The target was an SmpA/OmlA domain-containing lipoprotein from an unclassified Massilia, possibly just one domain of it: MFWAWLLAFGILQGCLGYSVEVQINTLGHDHFTVKGWAGADQVGRGRMVGSFLSQFPVTQLTRAEIRDLLGEPTGSIGRDDSLCYFVGPTTVVSQYGRGYLLIFFLDQGGKVRAVDIVPPVTIT

The starting design was a 65-residue minibinder: NALADLLEEFPKPPGNWEEIRIDMIEKFQKVPGDYSKLSPEEQAEYIEGWKIFFAALRKMREAAQ

Predicted starting complex, target first:
């Protein structure tokens, strides 16, 4: 899993897998708005994630600020140092539920330190 | 006074907080196409503006409880 899309493309894994940024952009290119996200279903949210991440430098935002933008979390990985939203089609299944789980990992100050998506998005 | 002007433009709740949050953000938001393509100076101004706005939003939420 690679979540360094805000940094340069992950050189360590350049020929072995796709970055989190590429995986997220596979889900769609719809323009993110707070109103659009609030009214979208899970698939519609998946189409907006790439736009959201390009508009906001999330590693400079806190848990509370992400919640201000995206609303109540819809998923969990069972850790209080994360904030999670299910996105994409419910035919995707993981140990966490149905859909891709978009994970904002938090540092001890409650600021976002990394973003990931699980399970890996299949790119064809 | 930019904060005071912003707060005066929003409807007085009795609406639920979710509607207020969405309305305030839509009125505030200027959306760069891609944050990473802004100059460092523009990036700093952009994020500072959002931080001020989020602080104001949080104070409004606390006052509404």
């Amino acid at each position: 899993m690679f979540w360094a899309w805000l940094l340069a493309f992950g050189i360590l894994q350049g020929c072995l897998g796709y970055s989190v940024e590429v995986q997220i952009n596979t889900l769609g290119h719809d323009h993110f708005t707070v109103k659009g996200w609030a009214g979208a279903d899970q698939v519609g949210r998946g189409r907006m994630v790439g736009s959201f991440l390009s508009q906001f430098p999330v590693t400079q935002l806190t848990r509370a600020e992400i919640r201000d933008l995206l609303g109540e979390p819809t998923g969990s990985i069972g850790r209080d140092d994360s904030l999670c939203y299910f996105v994409g089609p419910t035919t995707v299944v993981s140990q966490y539920g149905r859909g891709y789980l978009l994970i904002f990992f938090l540092d001890q100050g409650g600021k976002v330190r990394a973003v990931d998506i699980v399970p890996p998005v299949t790119i064809t | 006074n930019a904060l005071a002007d912003l707060l005066e433009e929003f409807p007085k709740p009795p609406g639920n907080w979710e509607e207020i949050r969405i309305d305030m953000i839509e009125k505030f938001q200027k959306v760069p196409g891609d944050y990473s393509k802004l100059s460092p100076e523009e990036q700093a101004e952009y994020i500072e503006g959002w931080k001020i706005f989020f602080a104001a939003l949080r104070k409004m939420r606390e006052a509404a409880q």

Let's begin with the site. The target offered hydrophobic side chains at V34, F56, P57, L61 and L69, along with polar S54, Q55 and Q60, basic K35, and acidic E65 and D68. The binder met them with its second and third helices and the loop between. Its I22, I25, W50 and F54 supplied much of the packing, while R21, K51 and R61 reached the acidic residues.

Every structure and every effect on binding here was computed, and none was measured. Each design was compared with the baseline, the best design up to that point.

## Design 1: A4F+R21M+F54L

A4F+R21M+F54L was predicted to destabilize the complex severely, and no reliable pose emerged. The binder's R21 had hydrogen-bonded to the backbone of target D68, which methionine's side chain cannot do. Its F54 had rested on target E65, D68 and L69, where leucine offers less surface. A4, in the first helix, had made no lasting contact. The blame could not be assigned to any one swap.

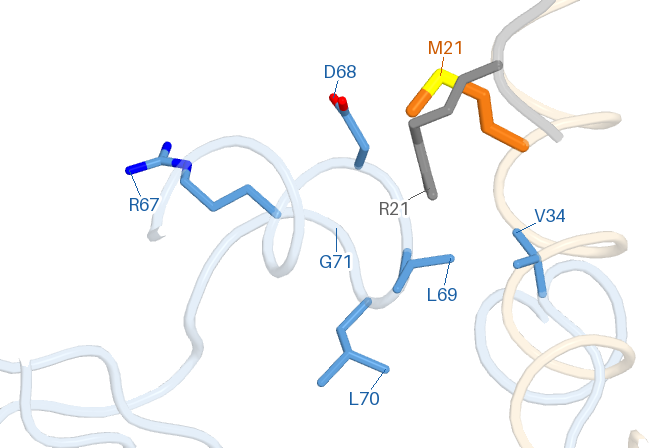
R21M, with the variant laid onto the earlier pose, shows the old side chain in gray, the new in orange, and target residues including D68 and L69 in blue. Throughout, dashed lines are the polar contacts of just the one model drawn; the text goes by what most predictions agree on, which may be fewer bonds.

## Design 2: V31L+P32N+L57Y

With V31L+P32N+L57Y, the modelled interface deteriorated sharply, and the binder could not be placed with confidence. Of these binder positions, only L57, in the third helix, had steadily touched the target, at D68. Tyrosine may have crowded that spot, or the other swaps may have disturbed the end of the second helix.

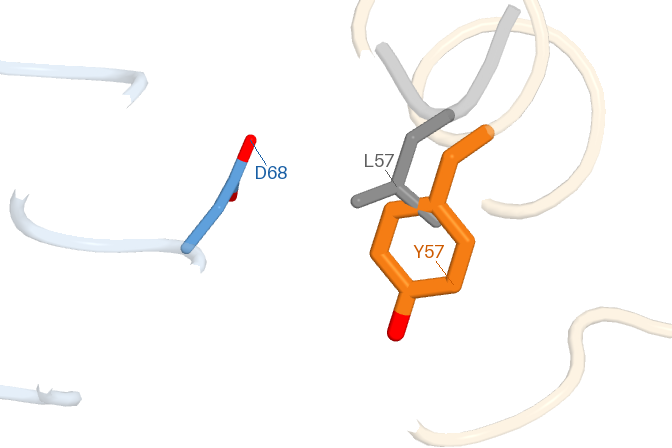
L57Y is shown beside target D68.

## Design 3: G49E

G49E was predicted to stabilize the complex, and it entered the baseline. Neither residue made lasting contact with the target, so the contacts did not explain the gain. Glutamate favors helices more than glycine does and may have steadied the binder's third helix.

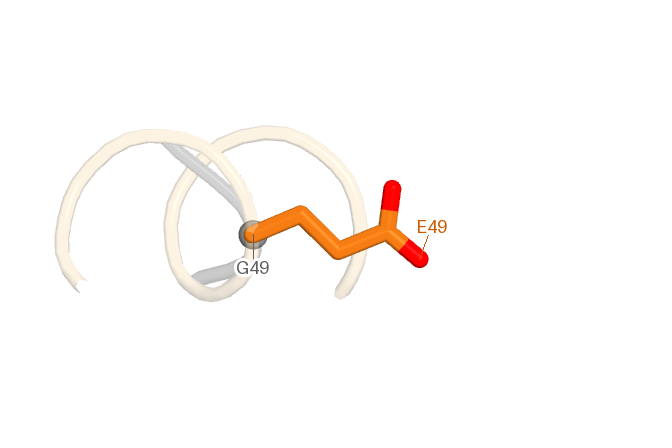
G49E is shown with no target residue near enough to draw.

## Design 4: W50M

The modelled interface deteriorated greatly with W50M. In the third helix, tryptophan had lain against target F56 and L69, whereas the slimmer methionine touched L61. The binder's Y35 also lost its hydrogen bond to target Q60, and its I47 left target P57. In this setting, the smaller side chain apparently unsettled its neighbors.

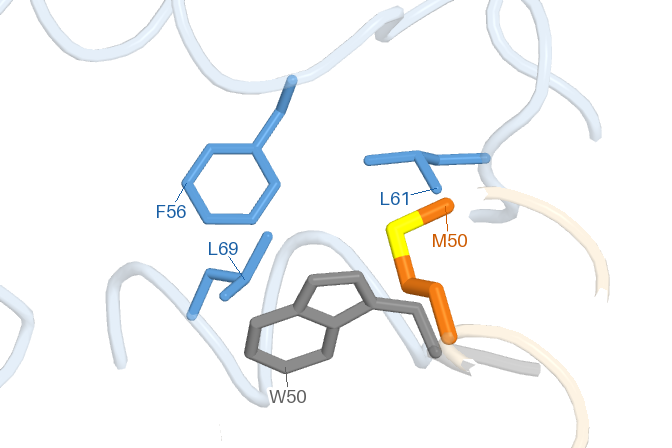
W50M is shown with target F56, L61 and L69.

## Design 5: L57I

L57I brought a large predicted destabilization. Both side chains packed against target D68. Elsewhere, binder R58 gained a salt bridge to target E65, while binder V31 lost touch with target Q55. These shifts hardly explained so large a loss, though isoleucine, branching close to the backbone, may have suited the helix less well.

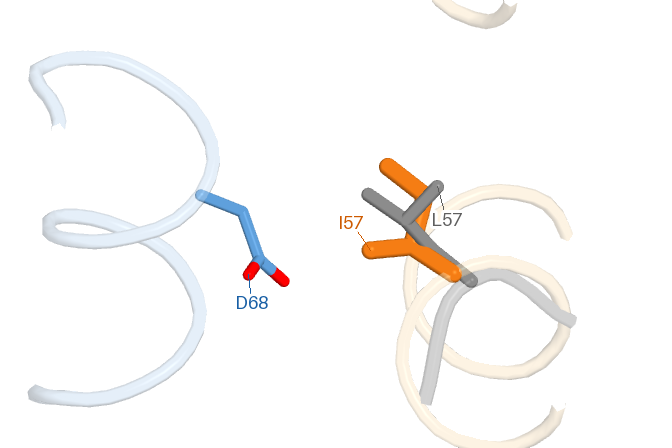
L57I is shown next to target D68.

## Design 6: W50R

W50R was predicted to destabilize the complex badly, leaving no trustworthy pose. A positive charge had replaced the binder ring that covered target F56 and L69. Burying it on that hydrophobic surface was probably costly.

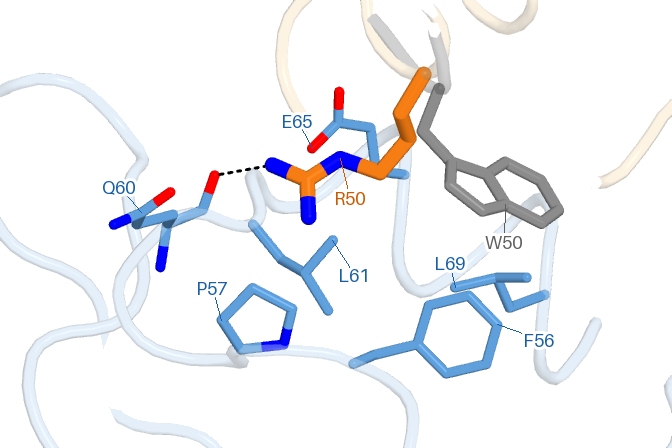
W50R is shown among target residues including F56, L61 and L69.

## Design 7: Y46L

Under Y46L, the modelled interface deteriorated markedly. This third-helix tyrosine had hydrogen-bonded to the backbone of target Q55, but leucine, shorter and lacking a hydroxyl, made no steady contact. The bond from binder Y35 to target Q60 also disappeared, suggesting that Y46 helped position the adjoining loop.

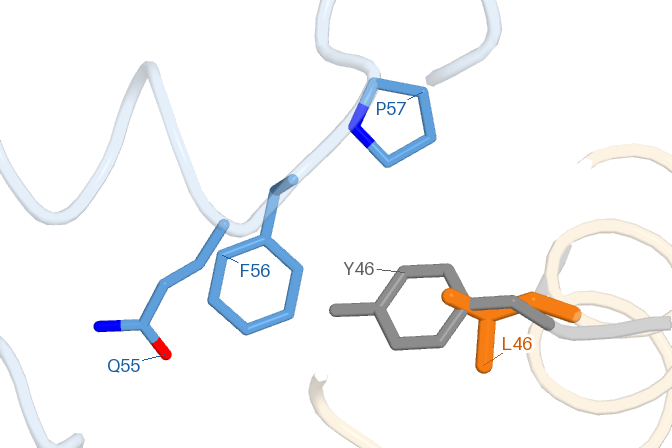
Y46L is shown with target Q55, F56 and P57.

## Design 8: E26W+I47N+R61A

Together, E26W+I47N+R61A were predicted to destabilize the complex substantially. Binder W26 still packed on target K35 but lacked glutamate's hydrogen bond to its backbone. Binder N47 traded packing on target P57 and Q60 for a hydrogen bond to Q60, and A61 gave up the salt bridge to target D68. Any of these losses could have mattered.

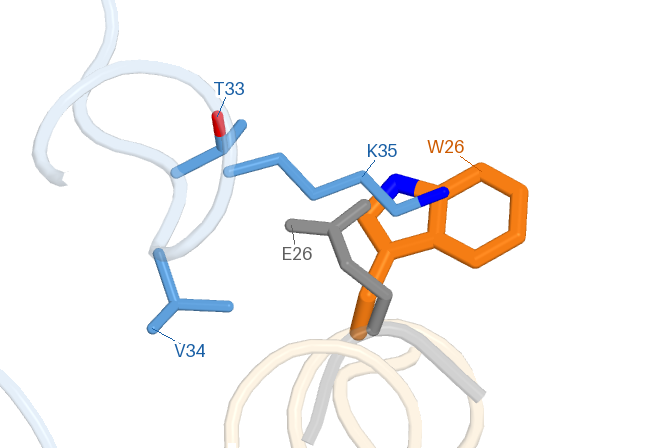
E26W is shown with target T33, V34 and K35.

## Design 9: R21A

R21A made the modelled interface deteriorate steeply. Alanine in the second helix could neither pack on target D68 nor bond to its backbone. The contacts along that helix rearranged: binder I22 left target A38, E26 moved from target K35 to T33, and D23 paired with target K35. The arginine seemed to have held the helix in register.

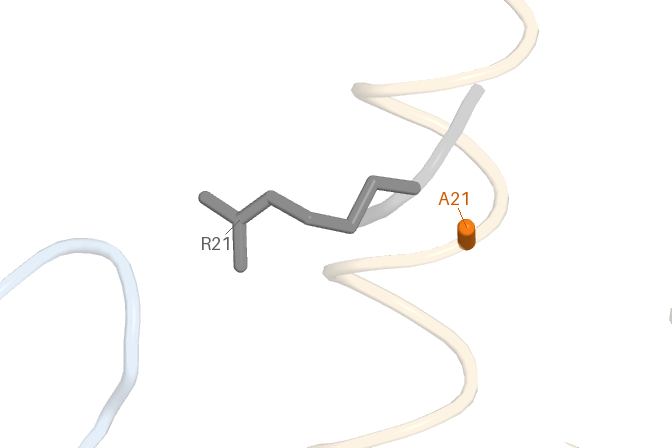
R21A is shown with the old binder laid onto the new pose and no target residue within drawing range.

## Design 10: K51Y

For K51Y, the prediction was a strongly destabilized complex with no dependable pose. The third-helix lysine had formed a salt bridge with target E65 and a hydrogen bond to the backbone of target Q60. A rigid, neutral ring was probably a poor match for that polar spot.

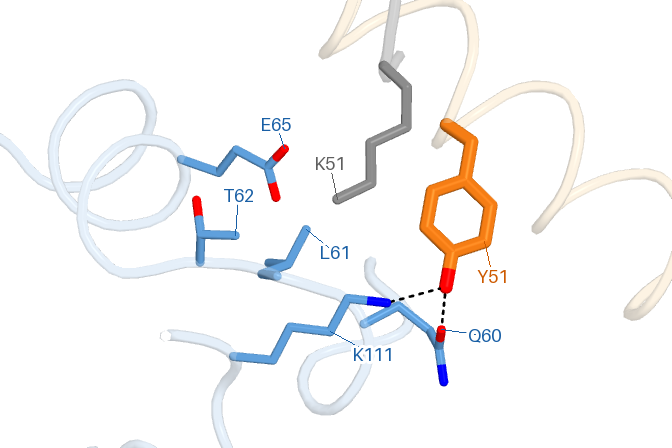
K51Y is shown near target residues including Q60, E65 and K111.

## Design 11: Y35D+Y46M+K51M

The modelled interface deteriorated drastically with Y35D+Y46M+K51M, and the binder's placement became uncertain. Its loop residue Y35 had packed on target P57 and hydrogen-bonded to S54 and Q60. Aspartate lacked that ring, while the methionines lacked the polar groups that had reached target Q55 and E65. Their separate effects could not be untangled.

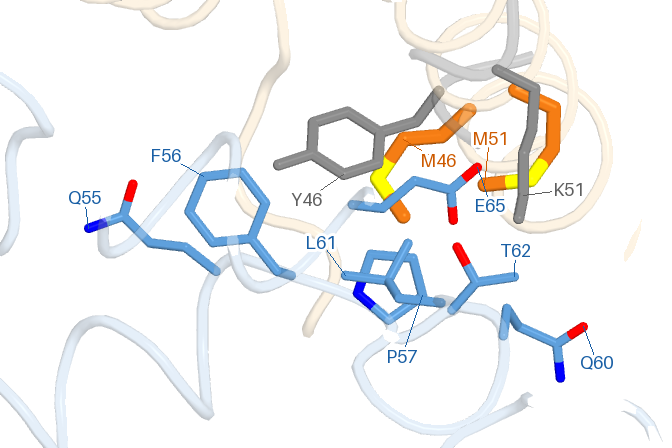
K51M and Y46M are shown with target residues including Q55, Q60 and E65.

## Design 12: P32M+K37Q+W50M

P32M+K37Q+W50M was predicted to stabilize the complex, and all three swaps joined G49E in the baseline. Binder M50 packed on target P57 and L61 in place of F56 and L69. Binder P32 had only grazed target Q55, and neither M32 nor either residue at loop position 37 made steady contact. Nearby, binder Q29 gained packing on target F56, D34 met target Q55, and Y35 shifted its backbone hydrogen bond from target S54 to Q55.

Remember that W50M alone had done poorly on the same baseline. One or both companion swaps therefore made the difference, perhaps by letting the loop settle differently once proline was gone.

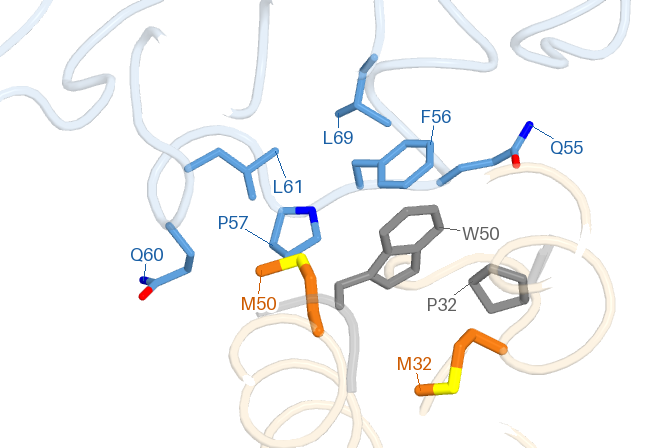
W50M and P32M are shown with target residues including Q55, F56, P57 and L61.

## Design 13: P13N

The modelled interface improved with P13N, which was carried forward. This binder loop position had no steady target contact before or after, so the contacts offered no explanation. A more flexible backbone might have helped the helices settle.

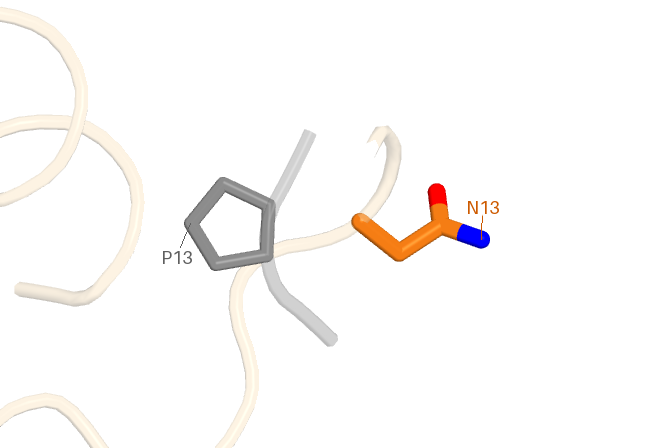
P13N is shown without target residues, as none lay close enough.

## Design 14: F54Q

A large destabilization was predicted for F54Q. The binder's phenylalanine had packed on target E65 and L69. Glutamine stayed on E65 and bonded to its backbone but lost L69. Although binder M50 picked up target F56 and L69, binder F28 lost F56. The new hydrogen bond apparently could not replace the ring's hydrophobic cover.

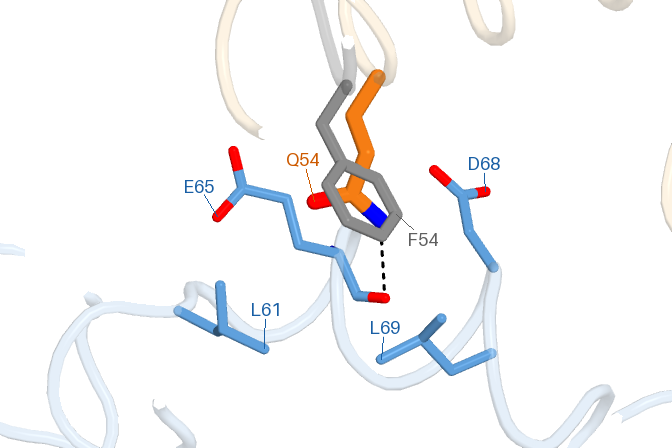
F54Q is shown with target L61, E65, D68 and L69.

## Design 15: Q29T

Q29T left the modelled interface about level, and the baseline kept glutamine. In the second helix, Q29 had hydrogen-bonded to target Q55 and the backbones of target F32 and V34. Threonine retained only the packing on target F56, which binder F28 lost. Those hydrogen bonds may have added little over bonding to water.

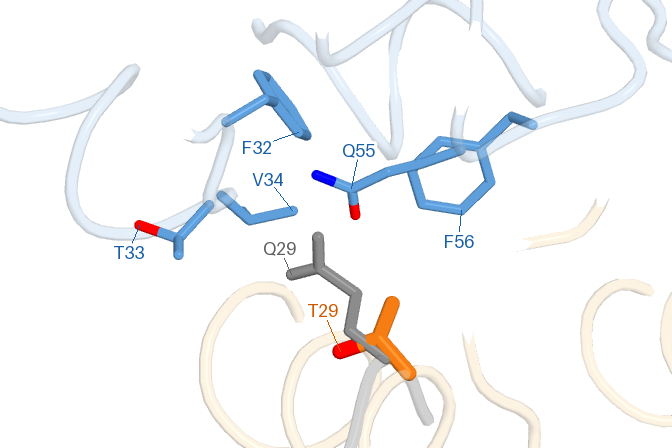
Q29T is shown with target residues including F32, V34, Q55 and F56.

## Design 16: R21T+L57K+R61H

R21T+L57K+R61H was predicted to destabilize the complex heavily. All three binder positions faced target D68. K57 kept its packing and gained a salt bridge there, but H61 lost one, and T21 merely brushed D68 without the backbone hydrogen bond. The new charge pair evidently did not rescue the combination.

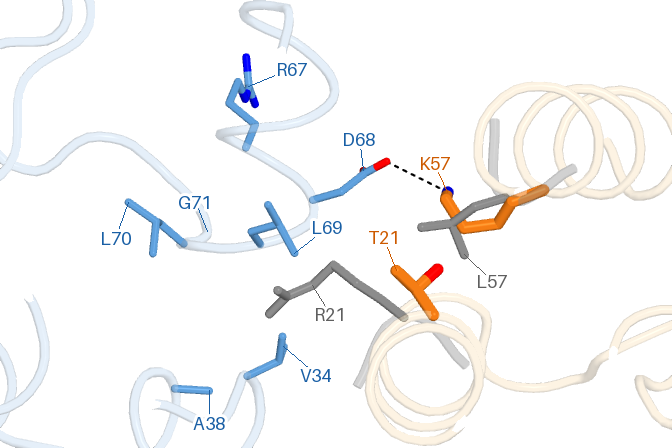
R21T and L57K are shown with target residues including R67, D68 and L69.

## What the target wants

The best design was design 13, carrying P13N+P32M+K37Q+G49E+W50M. Its modelled interface was confident and greatly improved over the start.

Its sequence was: NALADLLEEFPKNPGNWEEIRIDMIEKFQKVMGDYSQLSPEEQAEYIEEMKIFFAALRKMREAAQ

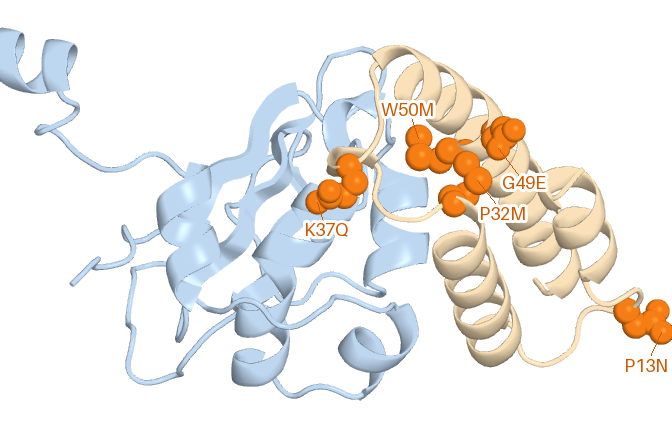
The final complex shows the target in pale blue, the binder in pale orange, and side chains changed from the start as orange spheres.

So what did the predictions favor? They favored a hydrophobic center, with binder I22 and I25 against target V34, F28 against target F56, and an aromatic F54 over target L69. Binder position 50 needed a nonpolar side chain, with methionine succeeding only alongside P32M+K37Q.

Around that center, they favored long polar side chains that reached the target's backbone, notably R21 to target D68 and Y46 to target Q55. Leucine at binder position 57 outperformed isoleucine. Lysine at 51 outperformed tyrosine, although in the final model it lay near the like-charged target K111 and no longer paired with E65. Binder Y35 on target P57 and R61 on target D68 persisted but were never tested alone, while Q29 tolerated threonine.

The predictions argued against shortening binder R21 or Y46, putting a charge at 50, or trading the ring at 54 for a polar group. Every improvement included a swap at a position without steady target contact, suggesting that the binder's own shape mattered alongside the residues it presented.